User: The target is the LSM domain protein from Staphylococcus marylandisciuri: MSFKLWEFEYKQVEMRLDNGKILKGTAFDFDDKEDNDSGYDSISIKTAGGTFDIDENRIVSIKEIK
The starting binder is a nanobody, numbered sequentially: QVQLQESGGGLVQPGGSLRLSCAASGSISSRNYMGWYRQAPGKQREPVAISLSGGRTRYAEPVKGRFTISRDNAQNKVYLQMNSLKPEDTAVYYCWLKYARSSDASWGQGTQVTVSS

The predicted pose of the binder on its target:
């Protein structure tokens, strides 16, 4: 499922991963799939616990939060 | 270190058009992402339009069909043609640039767009 990840840039988001982990923080640093070695769109998330770079195929859901 | 300067903002009536320009101080290439983001008072900065590597484009849903991004790599410029403007398009519009696969981004100072009847 496509999440239109670029549209979340610089927003506060909640992201649920395929390993059950839930990340909350600021989305940033979108990269298009044609520029990634993985072949997936990617986005980073800056959380209280660190910064994570996430390929779209690992994301179960993403939504904007306040 | 690339510096970005926007121009073309202003006051316009609903239904009107504006064209924003952004000049980059250094060379840009087809590998750079360049784009436009906006921030209305009291809201988070949000994506508007992006030109990806190789000239692929994406648009945020609220502006699809009304806004067109274009770029001129030879002149180190990116443009945003805004048609059918609505009051909800009122914001400071920022030019933005990053290299693909890099986390470093450059921002312009912003240009005010006000759509008011």
């Amino acid at each position: 499922m496509s999440f239109k990840l670029w549209e979340f840039e610089y927003k506060q988001v909640e992201m649920r991963l395929d390993n059950g982990k839930i990340l909350k923080g600021t989305a940033f640093d979108f990269d298009d799939k044609e520029d990634n070695d993985s072949g997936y769109d990617s986005i980073s998330i800056k959380t209280a616990g660190g910064t994570f770079d996430i390929d779209e195929n690992r994301i179960v859901s993403i939504k904007e939060i306040k | 270190q690339v510096q970005l300067q926007e121009s073309g903002g202003g006051l316009v009536q609903p239904g009107g058009s504006l064209r924003l320009s952004c000049a980059a101080s250094g060379s840009i290439s087809s590998r750079n992402y360049m784009g436009w983001y906006r921030q209305a008072p009291g809201k988070q900065r949000e994506p508007v339009a992006i030109s990806l590597s190789g000239g692929r484009t994406r648009y945020a849903e609220p502006v699809k069909g009304r806004f067109t991004i274009s770029r001129d790599n030879a002149q180190n410029k990116v443009y945003l043609q805004m048609n059918s403007l609505k009051p909800e398009d009122t914001a400071v519009y920022y030019c933005w640039l990053k290299y693909a696969r890099s986390s470093d981004a450059s921002w312009g100072q912003g240009t005010q767009v006000t759509v008011s009847s």

Model: Every structure and outcome here comes from prediction, not from laboratory measurement.

User: The first trial pairs Y33H with S53G. In CDR1, Y33 lies against target F30, D31 and D35 and hydrogen-bonds to D35 and the D32 backbone. In CDR2, S53 also bonds to D35. Would I regret ordering this, binding-wise?

Model: Not really; predicted binding is about unchanged. Both new residues only graze the target, but binder R56 and S103 gain contacts with target D32 and F28, perhaps compensating. The starting design remains the reference.

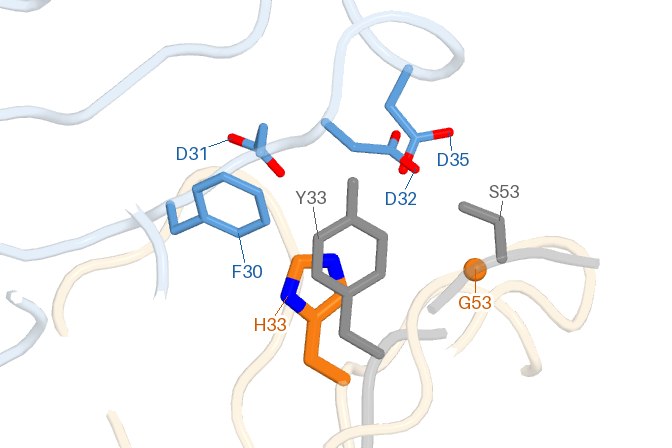
Y33H and S53G near target F30, D31, D32 and D35, with old side chains gray, new ones orange and target residues blue. Each close-up shows one of several predicted models, with close polar atoms joined by dashes; the description keeps to bonds found in a majority of the models.

User: Next, Y33W replaces that tyrosine, and S102L replaces a CDR3 serine grazing target D29. Do they gain affinity?

Model: No, predicted affinity drops sharply, and no reliable binding geometry emerges. Tryptophan may be too bulky here, though leucine could also be responsible.

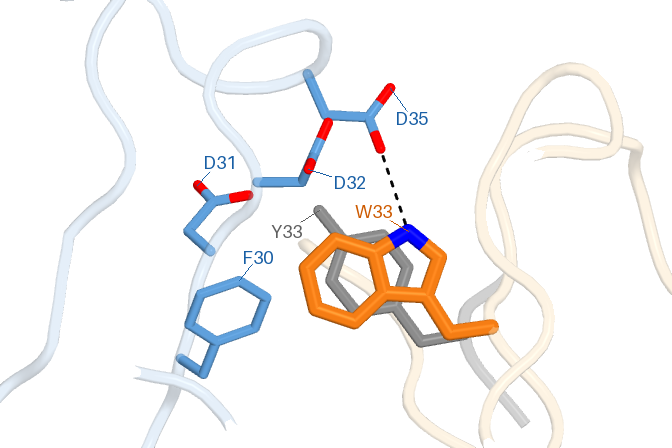
Y33W near target F30, D31, D32 and D35.

User: Take R56Y with S102K. CDR2's R56 forms salt bridges with target D32 and E34. Does this variant outperform the reference?

Model: It is predicted to underperform badly, with its placement uncertain. Tyrosine plausibly removes a useful positive charge beside two carboxylates.

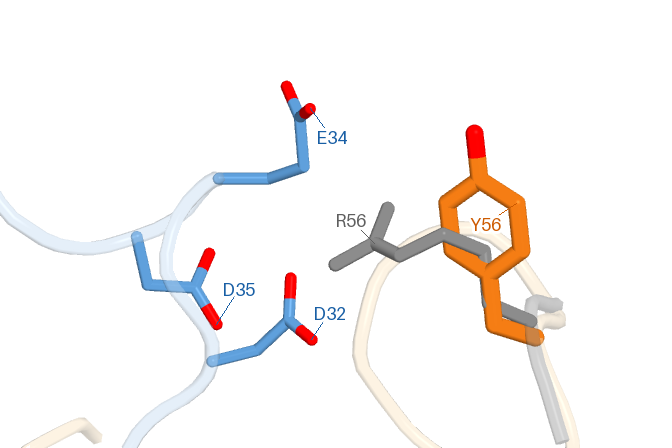
R56Y near target D32, E34 and D35.

User: In CDR3, R101 touches target D35 and bonds to D31 through its backbone, while S103 brushes D29. Is binding preserved, improved or reduced following R101Y and S103R?

Model: Preserved, in the prediction, so the reference stands. Y101 makes no lasting contact, while R103 meets target F28 and D29 and forms a salt bridge with target D53. Gain and loss may cancel.

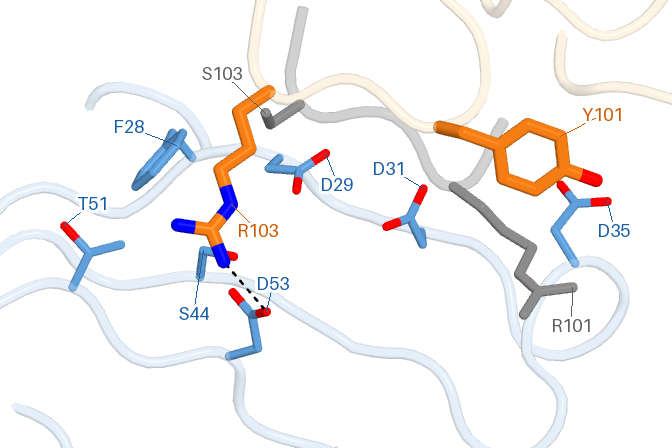
R101Y and S103R near target F28, D29, D31, D35 and D53.

User: Would I regret L52R with R101N? CDR2's L52 rests against target F30 and D32.

Model: Probably; predicted binding gets worse. The model cannot place the binder reliably, so contacts offer no explanation.

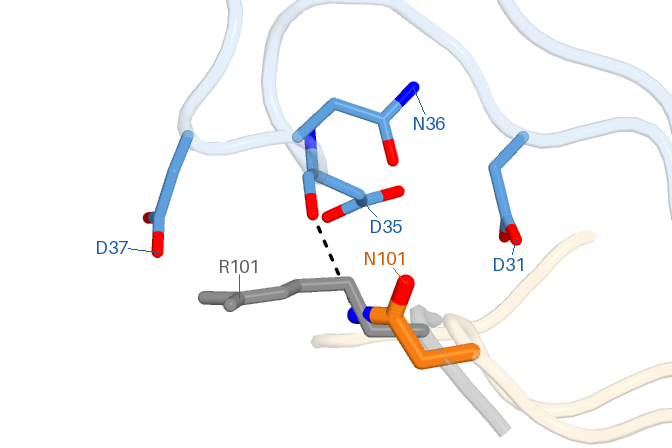
R101N near target D31, D35, N36 and D37.

User: Do Y59W and R101H gain affinity? CDR2's Y59 only skims target W6 and E7.

Model: No, they reduce computed affinity. W59 stays peripheral, and H101 keeps the backbone bond to target D31 while adding one to the D35 backbone. Losing a positive charge might matter, but the tyrosine variant tolerated that, so the cause is unclear.

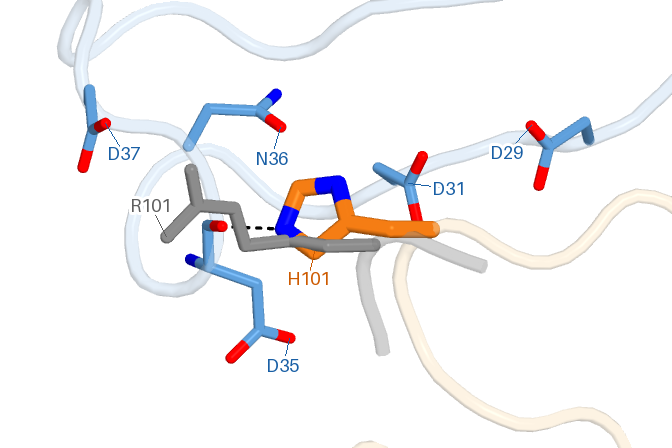
R101H near target D31, D35, N36 and D37.

User: Now S103R comes with I50K, replacing a CDR2 isoleucine that sits against target W6. Does this outperform the reference?

Model: It underperforms in the prediction. R103 repeats its earlier contacts, while K50 trades target W6 for a salt bridge with E9. Since S103R appeared in a neutral pair, losing that hydrophobic contact is the likelier cost.

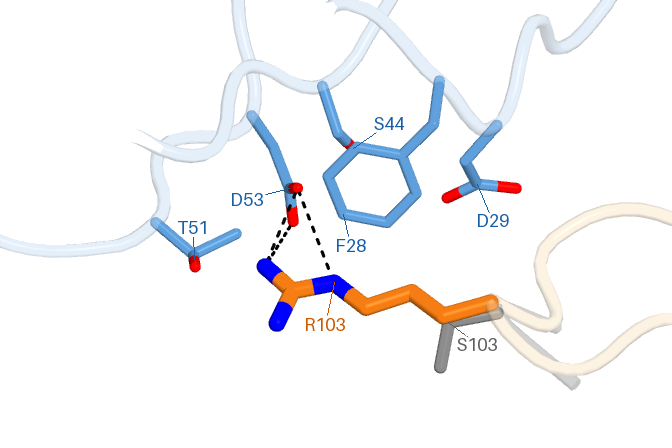
S103R near target F28, D29 and D53.

User: What happens to binding following R58K and Y59Q? CDR2's R58 lies against target W6 and F30 and forms salt bridges with D32 and D41.

Model: It is predicted to improve, making this the reference. K58 keeps both aromatic contacts without the salt bridges, and Q59 remains peripheral. Those bridges seem dispensable, though the contacts don't explain the gain.

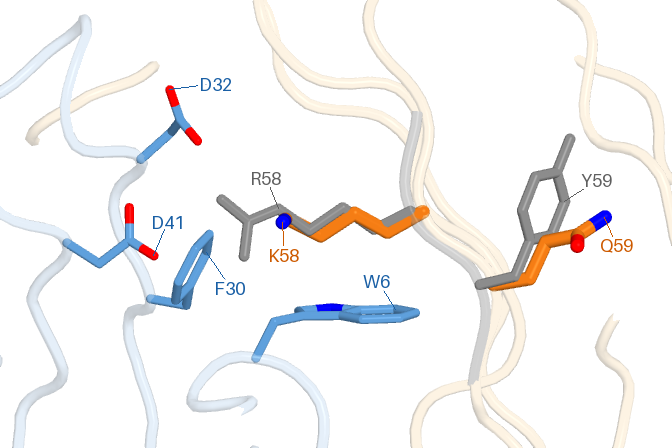
R58K and Y59Q near target W6, F30, D32 and D41.

User: Would I regret K58Y with Q59Y, putting tyrosines at both of those positions?

Model: Probably; predicted binding gets much worse. Y58 still meets target W6 and F30 and hydrogen-bonds to D32, but binder Y37, S53 and R56 lose polar contacts with target W6, D35 and E34. A rigid ring at 58 may displace its neighbors.

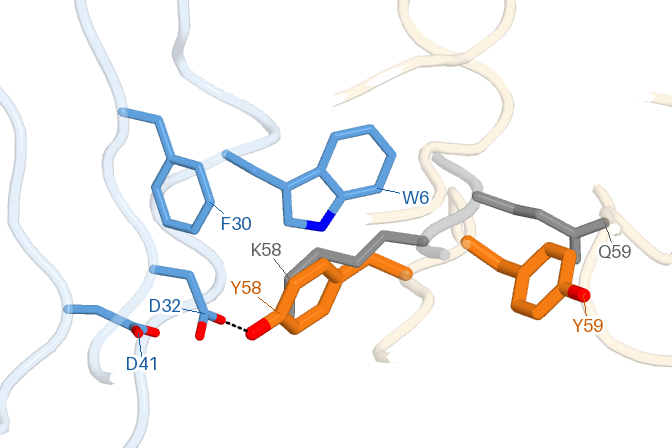
K58Y and Q59Y near target W6, F30, D32 and D41.

User: Do Q59F and S103H gain affinity? Q59 skims target W6 and E7, and S103 brushes F28 and D29.

Model: No, modelled affinity falls. F59 adds nothing. H103 settles against target F28 and hydrogen-bonds to D29, while binder K98 loses its salt bridge to D29, suggesting competition for that carboxylate.

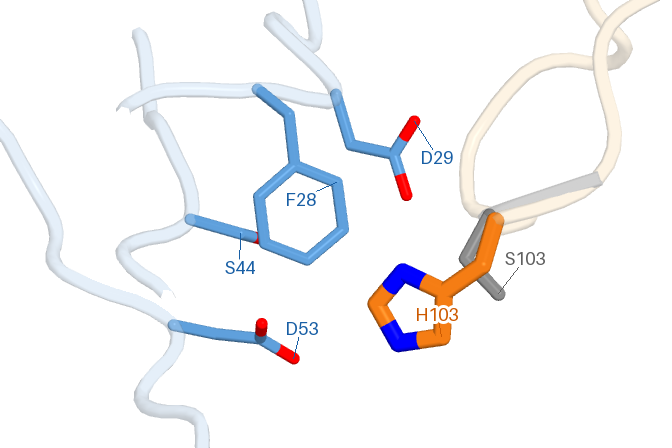
S103H near target F28, D29 and D53.

User: Does I50F with R56Y outperform the reference? I50 touches target W6; R56 pairs with D32 and E34 but sits near K33.

Model: It is predicted to underperform heavily, without a dependable docked structure. Both variants containing R56Y fare badly, hinting that the arginine matters, although phenylalanine could also crowd target W6.

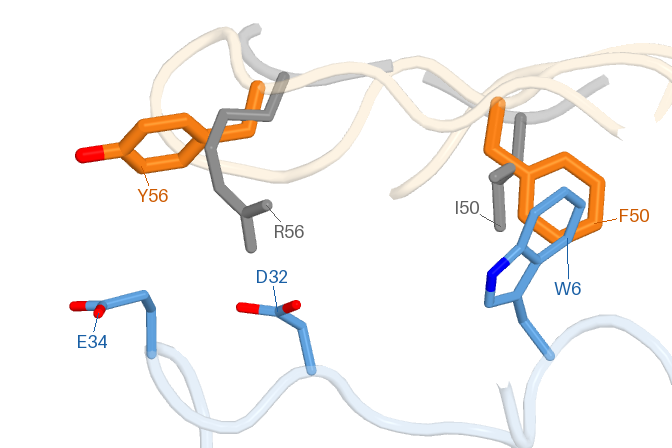
I50F and R56Y near target W6, D32 and E34.

User: How does binding fare following S102R and A105P in CDR3? The old residues graze target D29 and Y10, respectively.

Model: It improves in the model, and both swaps join the reference. Contacts stay marginal and don't explain this. Arginine may suit the acidic surroundings, or proline may steady the loop.

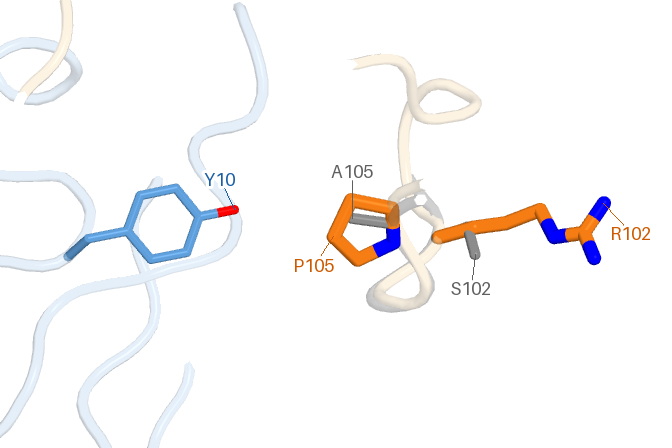
S102R and A105P, with target Y10.

User: Would I regret Y33R with K98E? Y33 bonds to target D32 and D35. CDR3's K98 forms salt bridges with target D29 and D31 and bonds to the F30 backbone.

Model: Probably; predicted binding gets far worse. R33 reaches target D31 and the F30 backbone but loses tyrosine's bonds. E98 puts a negative charge beside D29, probably turning attraction into repulsion.

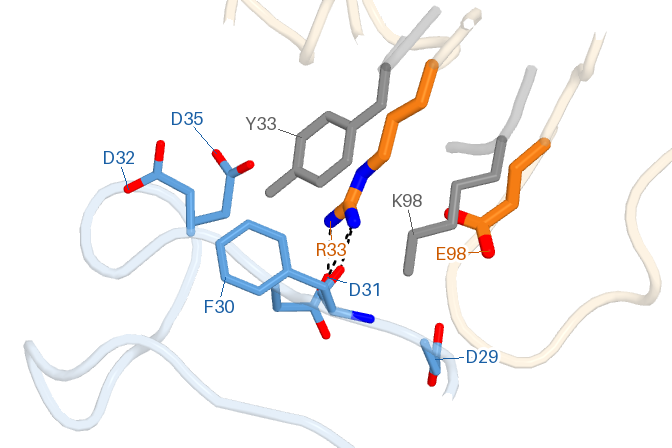
Y33R and K98E near target D29, F30, D31, D32 and D35.

User: Do S53A and S103Y gain affinity? S53 hydrogen-bonds to target D35, and S103 brushes D29.

Model: No, predicted affinity declines. Y103 bonds to target Y10 and contacts F28 and D29, while A53 loses the bond to D35. That loss may count, though the earlier glycine variant tolerated it.

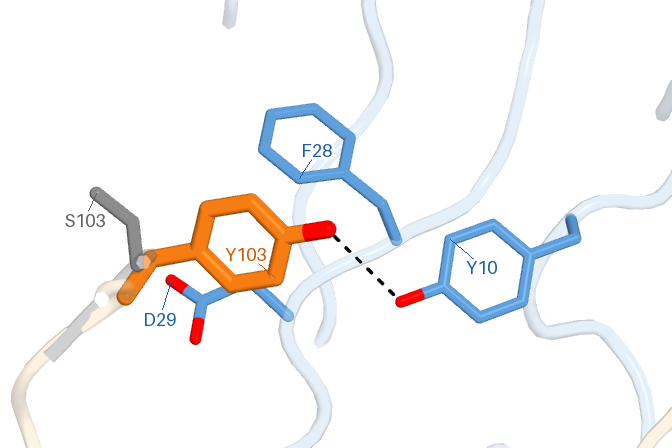
S103Y near target Y10, F28 and D29.

User: Does G54D with A100P outperform the reference? CDR2's G54 has no stable contact, and CDR3's A100 rests against target D35.

Model: It does in the prediction, and becomes the reference. D54 only grazes target E34, P100 keeps the D35 contact, and binder R31 gains a salt bridge to D35. Proline may shape the loop favorably, but the swaps' contributions cannot be separated.

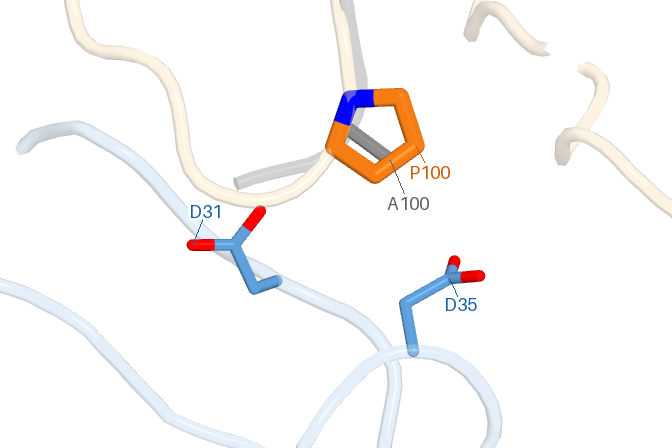
A100P near target D31 and D35.

User: Binder R31, in CDR1, and S53 now both engage target D35. What happens to binding following R31N and S53M?

Model: It is greatly reduced in the model. Neither replacement holds a contact, so target D35 loses two polar partners at once, a likely cause.

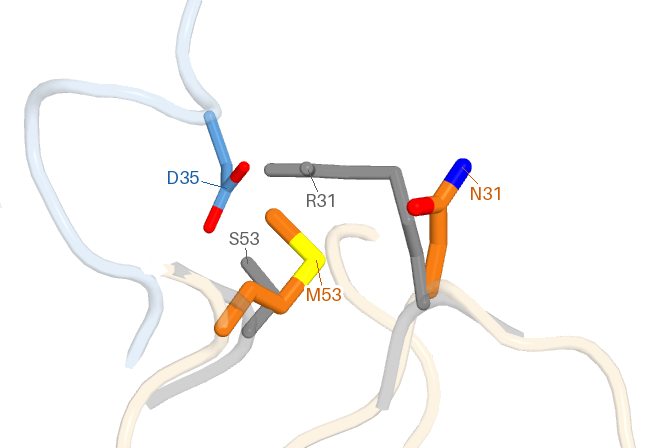
R31N and S53M near target D35.

User: Would I regret Y33R with R101T? Y33 retains its hydrogen bonds, and R101 now has a salt bridge to target D37 besides its backbone bond to D31.

Model: Probably; predicted binding gets much worse, with no trustworthy placement. Both variants containing Y33R fare badly, suggesting that positive charge cannot substitute for the ring.

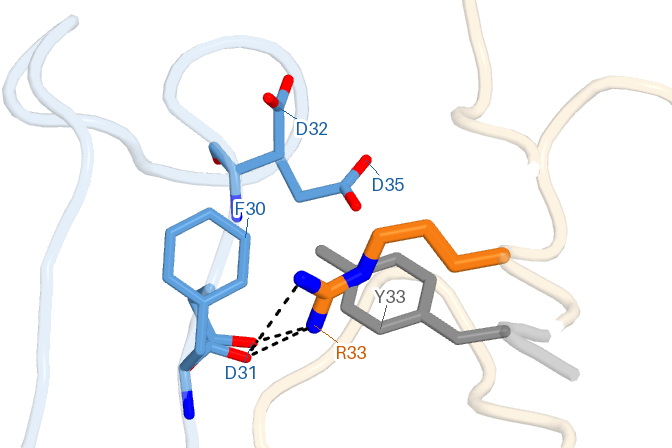
Y33R near target F30, D31, D32 and D35.

User: Do D54I and K58R gain affinity? D54 grazes target E34, and K58 lies against W6 and F30.

Model: No, computed affinity falls. I54 makes no lasting contact. R58 regains salt bridges to target D32 and D41 but leaves F30, and binder A60 loses W6. Aromatic contact may matter more here than extra bridges.

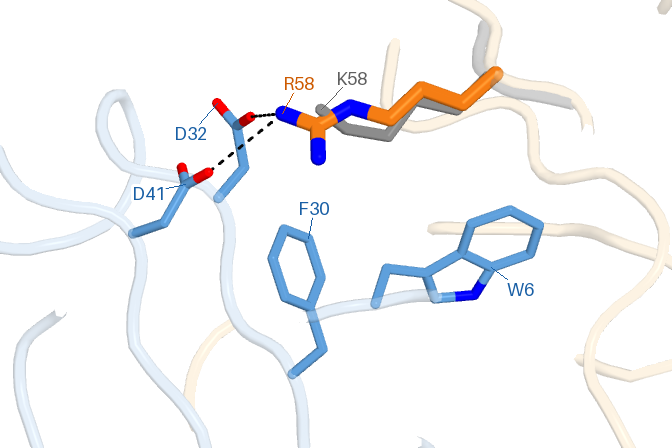
K58R near target W6, F30, D32 and D41.

User: Which design is best overall?

Model: The one carrying G54D, R58K, Y59Q, A100P, S102R and A105P, which has a confidently modelled interface and is predicted to bind far better than the start: QVQLQESGGGLVQPGGSLRLSCAASGSISSRNYMGWYRQAPGKQREPVAISLSDGRTKQAEPVKGRFTISRDNAQNKVYLQMNSLKPEDTAVYYCWLKYPRRSDPSWGQGTQVTVSS

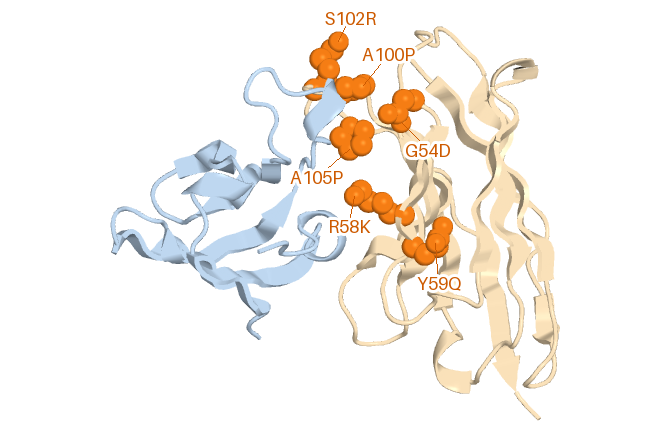
The final complex, with target pale blue, binder pale orange and changed side chains as orange spheres.

User: What does this target want from a binder?

Model: The predictions favor positive and hydrogen-bonding side chains facing the target's acidic stretch from D29 to D37. Binder R31, Y33 and S53 converge on target D35, while binder R56 pairs with D32, K98 with D31 and R101 with D37.

The target's aromatics favor close nonpolar contact: binder I50 and P47 against W6, K58 across W6 and F30, and Y37 and W107 against Y10. The best design also has glutamine at 59 and prolines at 100 and 105 in CDR3.

Since every trial changes two residues, individual effects remain inferences. Still, the predictions argue against an acid at binder position 98, tryptophan or arginine at 33, tyrosine at 56 or 58, and replacing I50. They also discourage stripping target D35 of its partners or trading aromatic contacts for extra salt bridges.